Student: Which surface does this nanobody cover? Its target is a DUF1236 domain-containing protein from Hyphomicrobiales.

Target sequence: MIVESDVEPATVDFDINVGVAVPETVTLHPLPPRIIELVPAYRNYVYFILADGRIVIVEPSSHKVVYIIA

Starting nanobody: QVQLQESGGGLVQAGGSLRLSCAASGNGVRMEIMGWYRQAPGKERELVAGITSIDLTNYADSVKGRFTISRDNAKNTVYLQMNSLKPEDTAVYYCAVYGIRGKGGSKLLYYWGQGTQVTVSS

Folding the sequences together gives this model.
């Protein structure tokens, strides 16, 4: 077992859905290289985690949600 | 702790088929990304296939069209259907899981199984 990342969850005051723009106040993190190896479709994306445990994958150029995991 | 239990390996003739299974269990951990790696004697471990909880898949070029990855989210189980097997597919196959420890401490955790041997005879 390896701990790859330990990020602070973000709190947002709106509903997160695919296609929604994420405010610039939310800190976005790079995906670990091992995830990119398993899922190359996530290459060049960034992520944050919601307080409820959902992982939100974001396109950095548009700041839009492209995937939500959990 | 996350437990990974691989099964389905064995000896098969070239052209045959095998189905690998890997059941993942662990309280408080969500199994978000699952996959298979393999390692043949004297070679580096290599990716075989990966799958996300939303069924986004990836395959190594050497197995595309022959192998199919799938998952059962209710059982936290990943499968690898291996068809048209070749002697060069002979390796120990390892299940790999990226889990997420949710509420109160969001960690990306990486786990490996013990491996299951696949042997393809000519």
């Amino acid at each position: 077992m390896i701990v790859e990342s330990d990020v602070e969850p973000a709190t947002v005051d709106f509903d997160i859905n695919v296609g929604v723009a994420v405010p610039e106040t939310v800190t976005l993190h790079p995906l670990p290289p091992r995830i990119i190896e398993l899922v190359p479709a996530y290459r060049n994306y960034v992520y944050f985690i919601l307080a409820d445990g959902r992982i939100v994958i974001v396109e950095p150029s548009s700041h839009k949600v492209v995937y939500i995991i959990a | 702790q996350v437990q990974l239990q691989e099964s389905g390996g064995g000896l098969v003739q070239a052209g045959g088929s095998l189905r690998l299974s890997c059941a993942a269990s662990g309280n408080g951990v969500r199994m978000e990304i699952m996959g298979w790696y393999r390692q043949a004697p004297g070679k580096e471990r290599e990716l075989v296939a990966g799958i996300t909880s939303i069924d986004l898949t990836n395959y190594a070029d050497s197995v595309k069209g022959r192998f199919t990855i799938s998952r059962d989210n209710a059982k936290n189980t990943v499968y690898l259907q291996m068809n048209s097997l070749k002697p060069e597919d002979t390796a120990v196959y390892y299940c790999a899981v990226y889990g997420i420890r949710g509420k109160g401490g969001s960690k990306l955790l990486y786990y490996w199984g013990q491996g299951t041997q696949v042997t393809v005879s000519s």

Tutor: It covers a largely hydrophobic helical patch, including target I35, L38 and Y42, with R34 and E37 alongside. CDR3 also pairs with the backbone of the target's N-terminal segment, while CDR1 reaches its C-terminal end. Numbering is sequential along each chain rather than by an antibody scheme. All structures and outcomes here are computed, and none is confirmed by experiment.

Student: What does E32N+I100V do?

Tutor: This variant is expected to be a stronger binder than the start, and both edits are kept. In CDR1, E32 only rests against target I69, whereas N32 hydrogen-bonds to the target backbone at G53, I69 and A70 and touches I55. An amide can donate hydrogen bonds as well as accept them, which may suit this exposed backbone. In CDR3, the shorter V100 retains target I55 and adds I49 and G53. Neither edit can be credited alone.

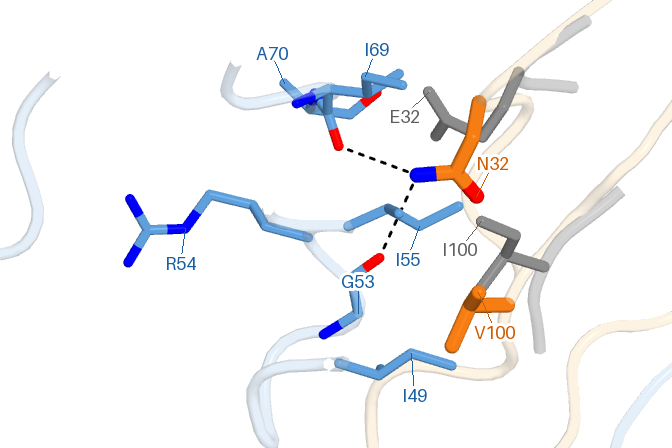
E32N+I100V near target I49, G53, I55, I69 and A70, with old side chains gray, new ones orange and target residues blue. Dashes in these pictures mark polar contacts in a single prediction; the text follows the consensus of the predictions, so the two can differ.

Student: What about S106G in CDR3?

Tutor: It is about level by the score, so serine stays. Glycine preserves the backbone hydrogen bond with target V7 but gives up serine's additional bond to V7 and its contact with P9. Those extras appear to matter little in this design.

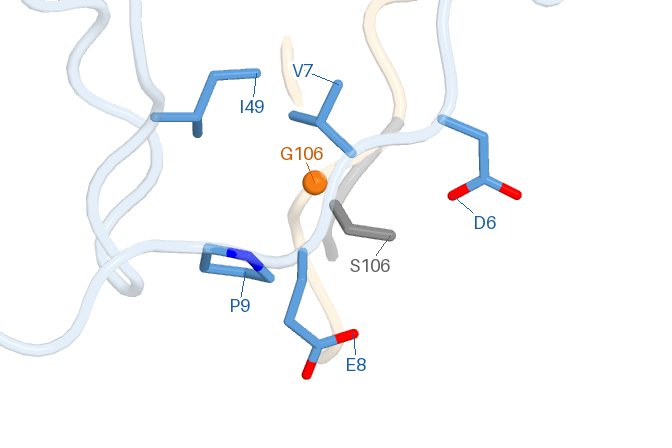
S106G beside target D6, V7, E8 and P9.

Student: And L56A+Y98N?

Tutor: The calculation disfavors the pair, and it is dropped. L56 in CDR2 lies against target V39 and Y42, while Y98 in CDR3 covers target E4, R34, I35 and L38. The variant cannot be placed reliably, so its contacts are unknown. Smaller side chains plausibly leave the helical patch uncovered, though the edits cannot be separated.

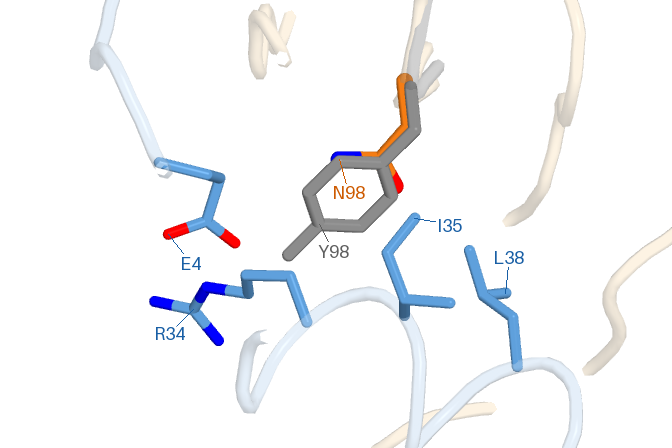
The Y98N site with target E4, R34, I35 and L38.

Student: How does G102R fare?

Tutor: Predicted binding is essentially unchanged, and glycine remains. This CDR3 position grazes target A51, and even arginine only brushes target A51, D52 and G53. Bringing a positive charge near an aspartate does not guarantee a salt bridge.

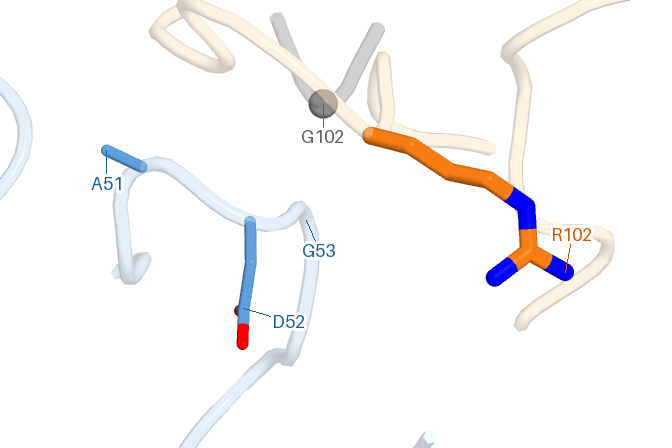
G102R near target A51, D52 and G53.

Student: What happens with M34A+I54N+G104P?

Tutor: The variant is superior by the score and becomes the best design so far. Contacts at the edited sites do not explain why. Binder position 34 in CDR1 hardly reaches target L38 either way, position 54 in CDR2 stays against target Y67, and position 104 in CDR3 has no lasting contact. Elsewhere, binder N32 gains contacts with target Y67 and I69, while binder R30 leaves target D52 and G53. Proline might stiffen CDR3, but no edit is isolated.

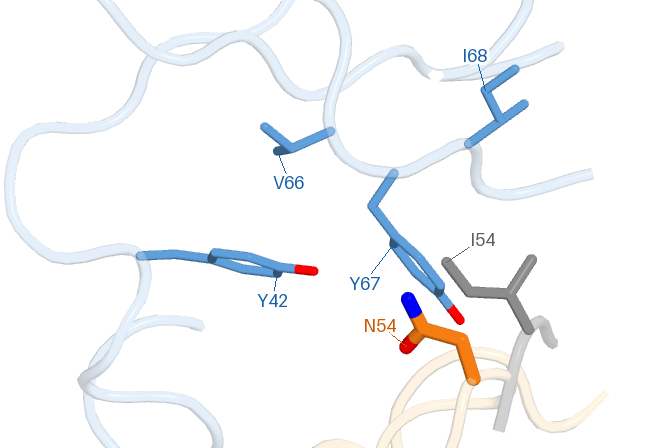
I54N with target Y42, V66, Y67 and I68.

Student: What does Y110K do in CDR3?

Tutor: The calculation has no real preference, so tyrosine stays. Y110 lies against target R34 and pairs with the backbone of I2. Lysine loses these contacts and puts a positive charge near R34, while binder R30 and N32 rearrange toward target G53. The apparent repulsion carries no clear net cost.

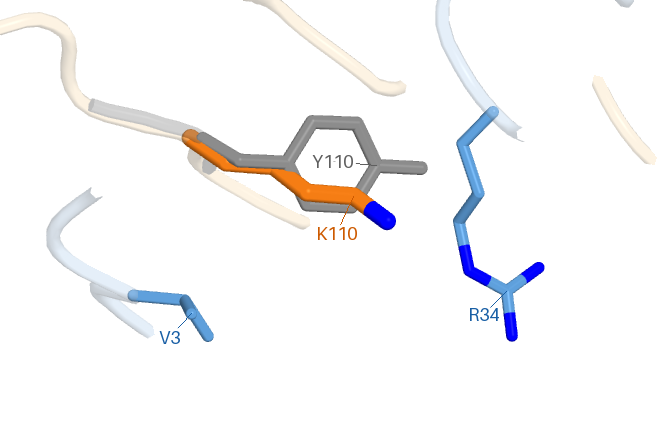
Y110K near target V3 and R34, with the old binder laid onto the new pose.

Student: And Y98R?

Tutor: This is expected to be a weaker binder and is not kept. Binder Y98 hydrogen-bonds to target E4 and lies across E4, R34, I35 and L38. Arginine retains only R34 and L38, brings like charges together at R34, and the pose shifts. An uncharged aromatic ring probably suits this site, which also fits the result for the pair containing Y98N.

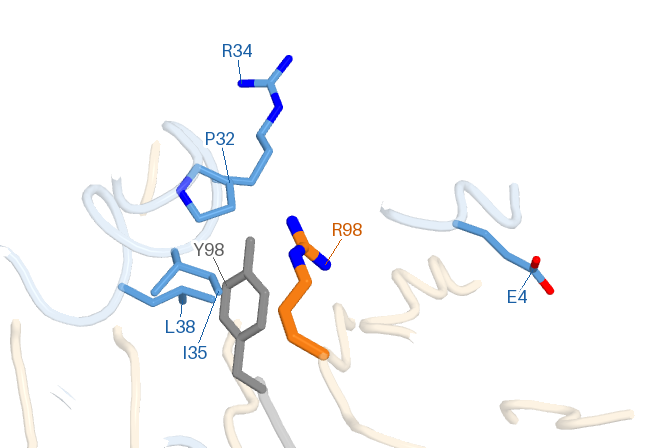
Y98R among target E4, P32, R34, I35 and L38.

Student: What about L109V?

Tutor: It is favored by the calculation and carried forward. This CDR3 side chain moves from target V3 to E4 as the pose shifts. Binder N32 also trades its contacts with target Y67 for G53 and I55. Valine's branched side chain prefers an extended backbone, so it may suit pairing with the target's N-terminal strand, although the gain could come from the wider rearrangement.

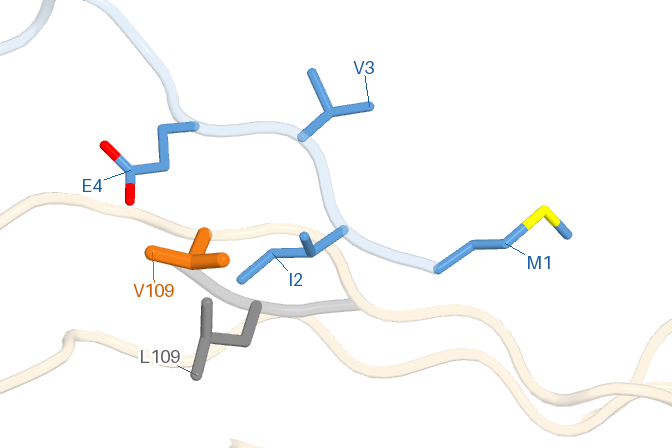
L109V alongside target M1, I2, V3 and E4.

Student: How does S106G fare in this background?

Tutor: Here it is inferior by the score, so serine stays. S106 only skims target V7, E8, P9, I49 and A51, and glycine skims just I49. Such faint contacts explain little. Glycine's flexibility may cost more in the shifted pose, where the backbone bond to V7 is absent. An edit that is neutral in one design need not be neutral in another.

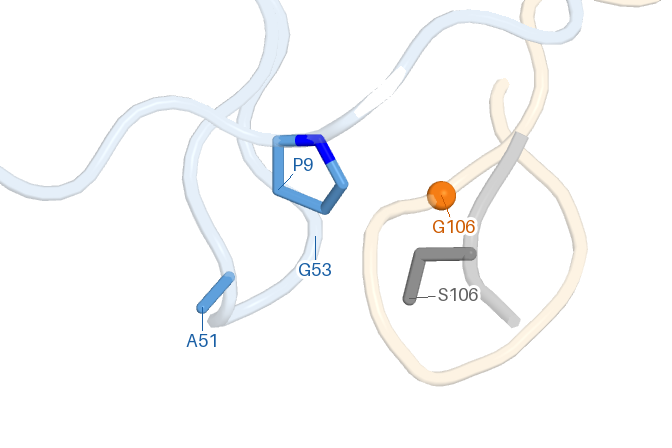
S106G with target P9, A51 and G53.

Student: What about R30I+N32T+I33Y, all in CDR1?

Tutor: The variant is expected to be a far weaker binder and is discarded. In the best design so far, R30 bonds to the backbone of target D52, N32 bonds to that of target G53, I69 and A70, and I33 nestles among target I35, L38 and I69. No dependable arrangement emerges for the variant. Lost hydrogen bonds or crowding by tyrosine could each contribute.

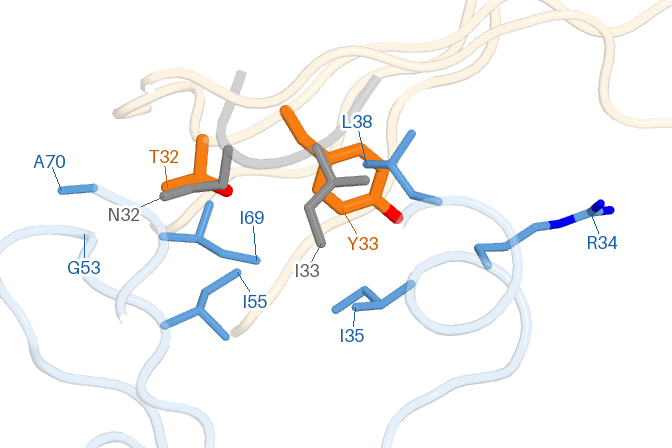
The N32T+I33Y sites with target I35, L38, G53, I55, I69 and A70.

Student: And S53M+N54A in CDR2?

Tutor: The pair is disfavored by the calculation and left behind. Binder S53 and N54 hydrogen-bond to the target backbone at A70 and I68, respectively. Methionine merely touches A70, and alanine makes no stable contact. Binder R30 picks up a bond to A70, but that apparently does not make up for losing these polar side chains.

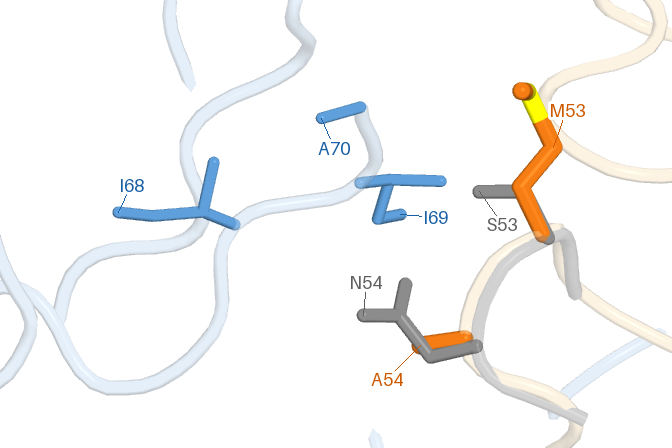
S53M+N54A beside target I68, I69 and A70.

Student: What does T52D do?

Tutor: It is expected to give a stronger binder, which becomes the best design so far. In CDR2, T52 rests against target V39 and Y42. Aspartate gives up V39 but stays against Y42 and hydrogen-bonds to it. A carboxylate is a good acceptor for a tyrosine hydroxyl, which plausibly explains the gain. Nearby, binder L56 gains contact with target Y67, while binder N58 loses its bond to the backbone of target L38.

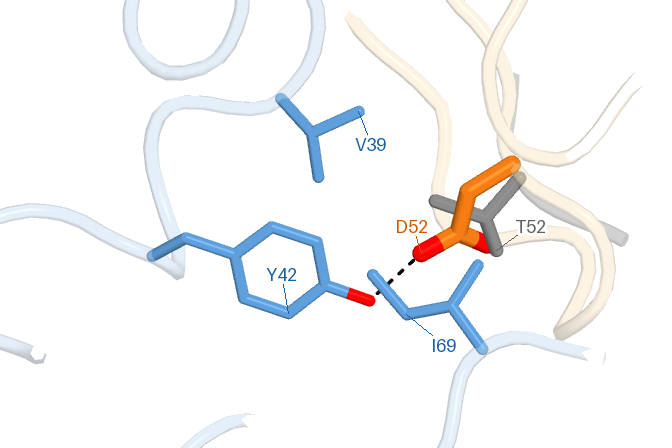
T52D with target V39, Y42 and I69.

Student: How about R30N+Y110E?

Tutor: The score is about the same, and neither edit is adopted. Binder N30 bonds to the backbone of target G53, where R30 bonds to that of target D52. Binder E110 keeps the backbone pairing with target V3 and forms a salt bridge with R34. Other contacts come and go, and this pair cannot tell us whether the edits are neutral or cancel out.

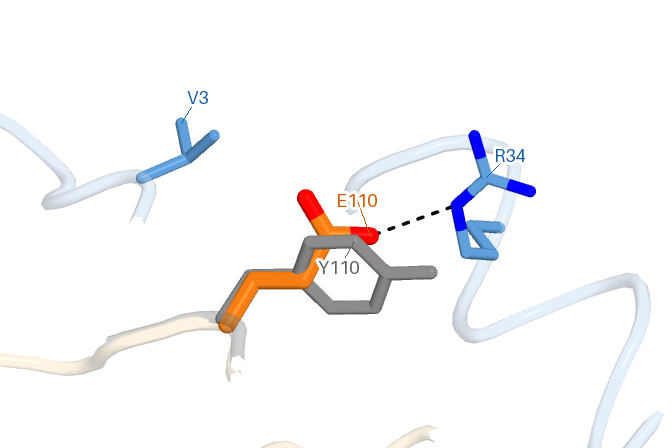
Y110E beside target V3 and R34.

Student: What happens with I33R+V109F+Y110L?

Tutor: It is far inferior by the score and is dropped. Beforehand, binder I33 sits among target I35, L38 and I69, binder V109 meets target I2 and E4, and binder Y110 leans on target R34. The variant's placement is too uncertain to describe. Burying arginine's charge among hydrophobic residues is a plausible cause, and both variants that replace I33 do much worse, but each carries other edits.

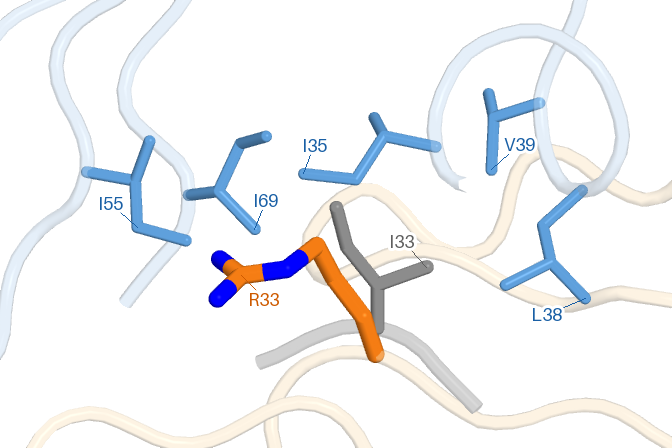
I33R near target I35, L38, V39, I55 and I69, with the variant laid onto the earlier design's pose.

Student: What about S53V alone?

Tutor: The calculation strongly disfavors it, so serine stays. Valine touches target I69 but has no hydroxyl to bond with the backbone of A70. New contacts from binder I33 to target Y42 and binder S106 to target A51 do not compensate. This suggests that serine's hydrogen bond, its small size or both are important.

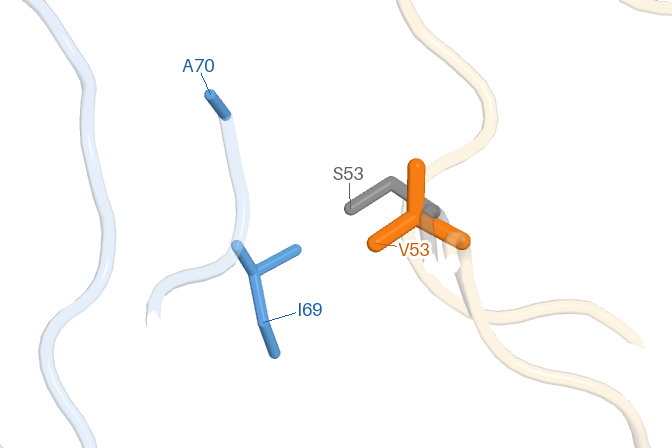
S53V next to target I69 and A70.

Student: And N58I in CDR2?

Tutor: A much weaker binder is expected, and asparagine is retained. N58 bonds to the backbone of target E37 and touches P40. Isoleucine meets target L38 and P40 but cannot make that bond. The binder's framework residues Y37 and L47 also lose their packing against target E37, as does binder D52 against target Y42. Asparagine may hold this whole edge in position.

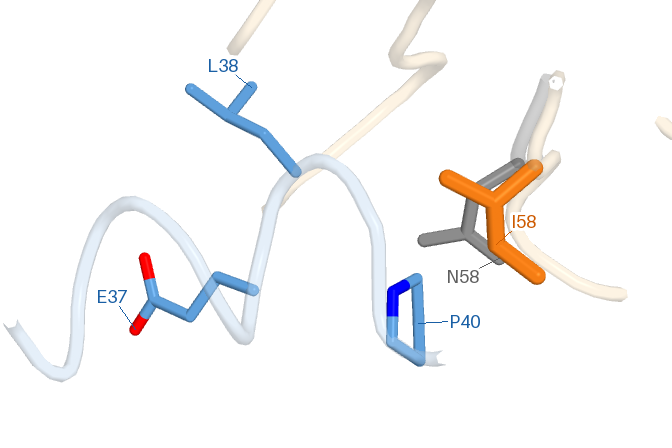
N58I with target E37, L38 and P40.

Student: How does S53L fare?

Tutor: By the score it is far inferior, and it is not kept. Leucine lies against target I69 and A70, but serine's bond to the A70 backbone disappears, along with that of binder N32. Binder L108 also loses contact with target I55. As with valine and the methionine-containing pair, hydrophobic contact seems a poor substitute for the hydroxyl.

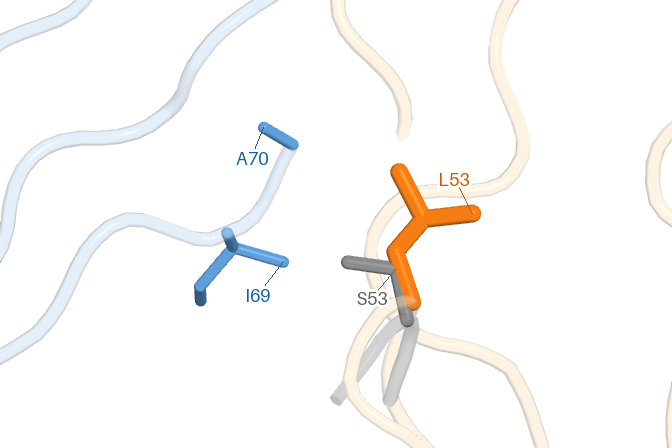
S53L next to target I69 and A70.

Student: What does Y110E do on its own?

Tutor: Predicted binding is about equal, so tyrosine stays. Glutamate preserves the backbone pairing with target V3 and forms a salt bridge with R34, which binder Y37 and W112 now also touch. Since lysine and glutamate each match tyrosine, charge seems to matter little here, perhaps because water screens it.

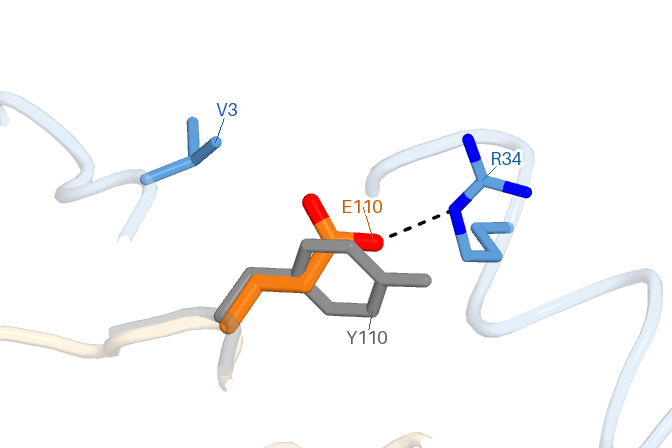
Y110E with target V3 and R34.

Student: Which design is best overall?

Tutor: The one carrying E32N+M34A+T52D+I54N+I100V+G104P+L109V. It is expected to be a far stronger binder than the start, and its interface is predicted with confidence.

Final sequence: QVQLQESGGGLVQAGGSLRLSCAASGNGVRMNIAGWYRQAPGKERELVAGIDSNDLTNYADSVKGRFTISRDNAKNTVYLQMNSLKPEDTAVYYCAVYGVRGKPGSKLVYYWGQGTQVTVSS

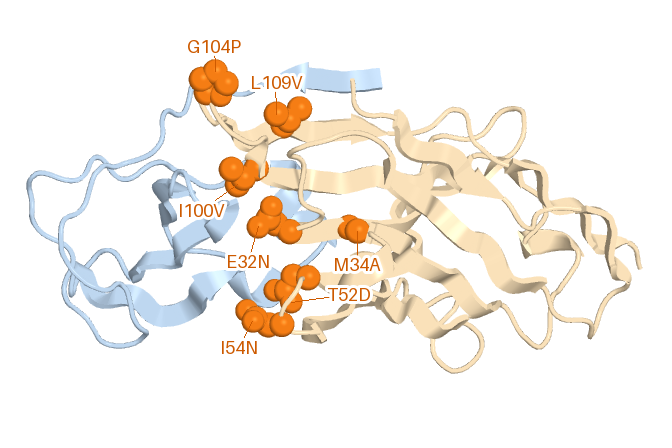
The whole final complex, with the target pale blue, the binder pale orange and side chains that differ from the start as orange spheres.

Student: So what does this target want from a binder?

Tutor: The predictions favor hydrophobic cover for the helical patch, bordered by short polar side chains. Binder I33 and aromatic Y98 cover target I35 and L38, binder L56 covers target V39, Y42 and Y67, and binder V100 meets target I49 and I55. Around them, binder N32, S53, N54 and N58 hydrogen-bond to the target backbone, and binder D52 bonds to target Y42. CDR3 positions 108 to 110 run along the target's N-terminal strand, with valine preferred to leucine at 109. Single edits give the clearest support for binder D52, S53, N58, Y98 and V109.

The predictions argue against hydrophobic replacements at binder 53 and 58, arginine at 98 and, in the final pose, glycine at 106. Bulky or charged residues at 33 look risky, though that evidence comes only from combined edits. Adding charge at binder 102 or 110 brings no predicted gain, even when a salt bridge forms.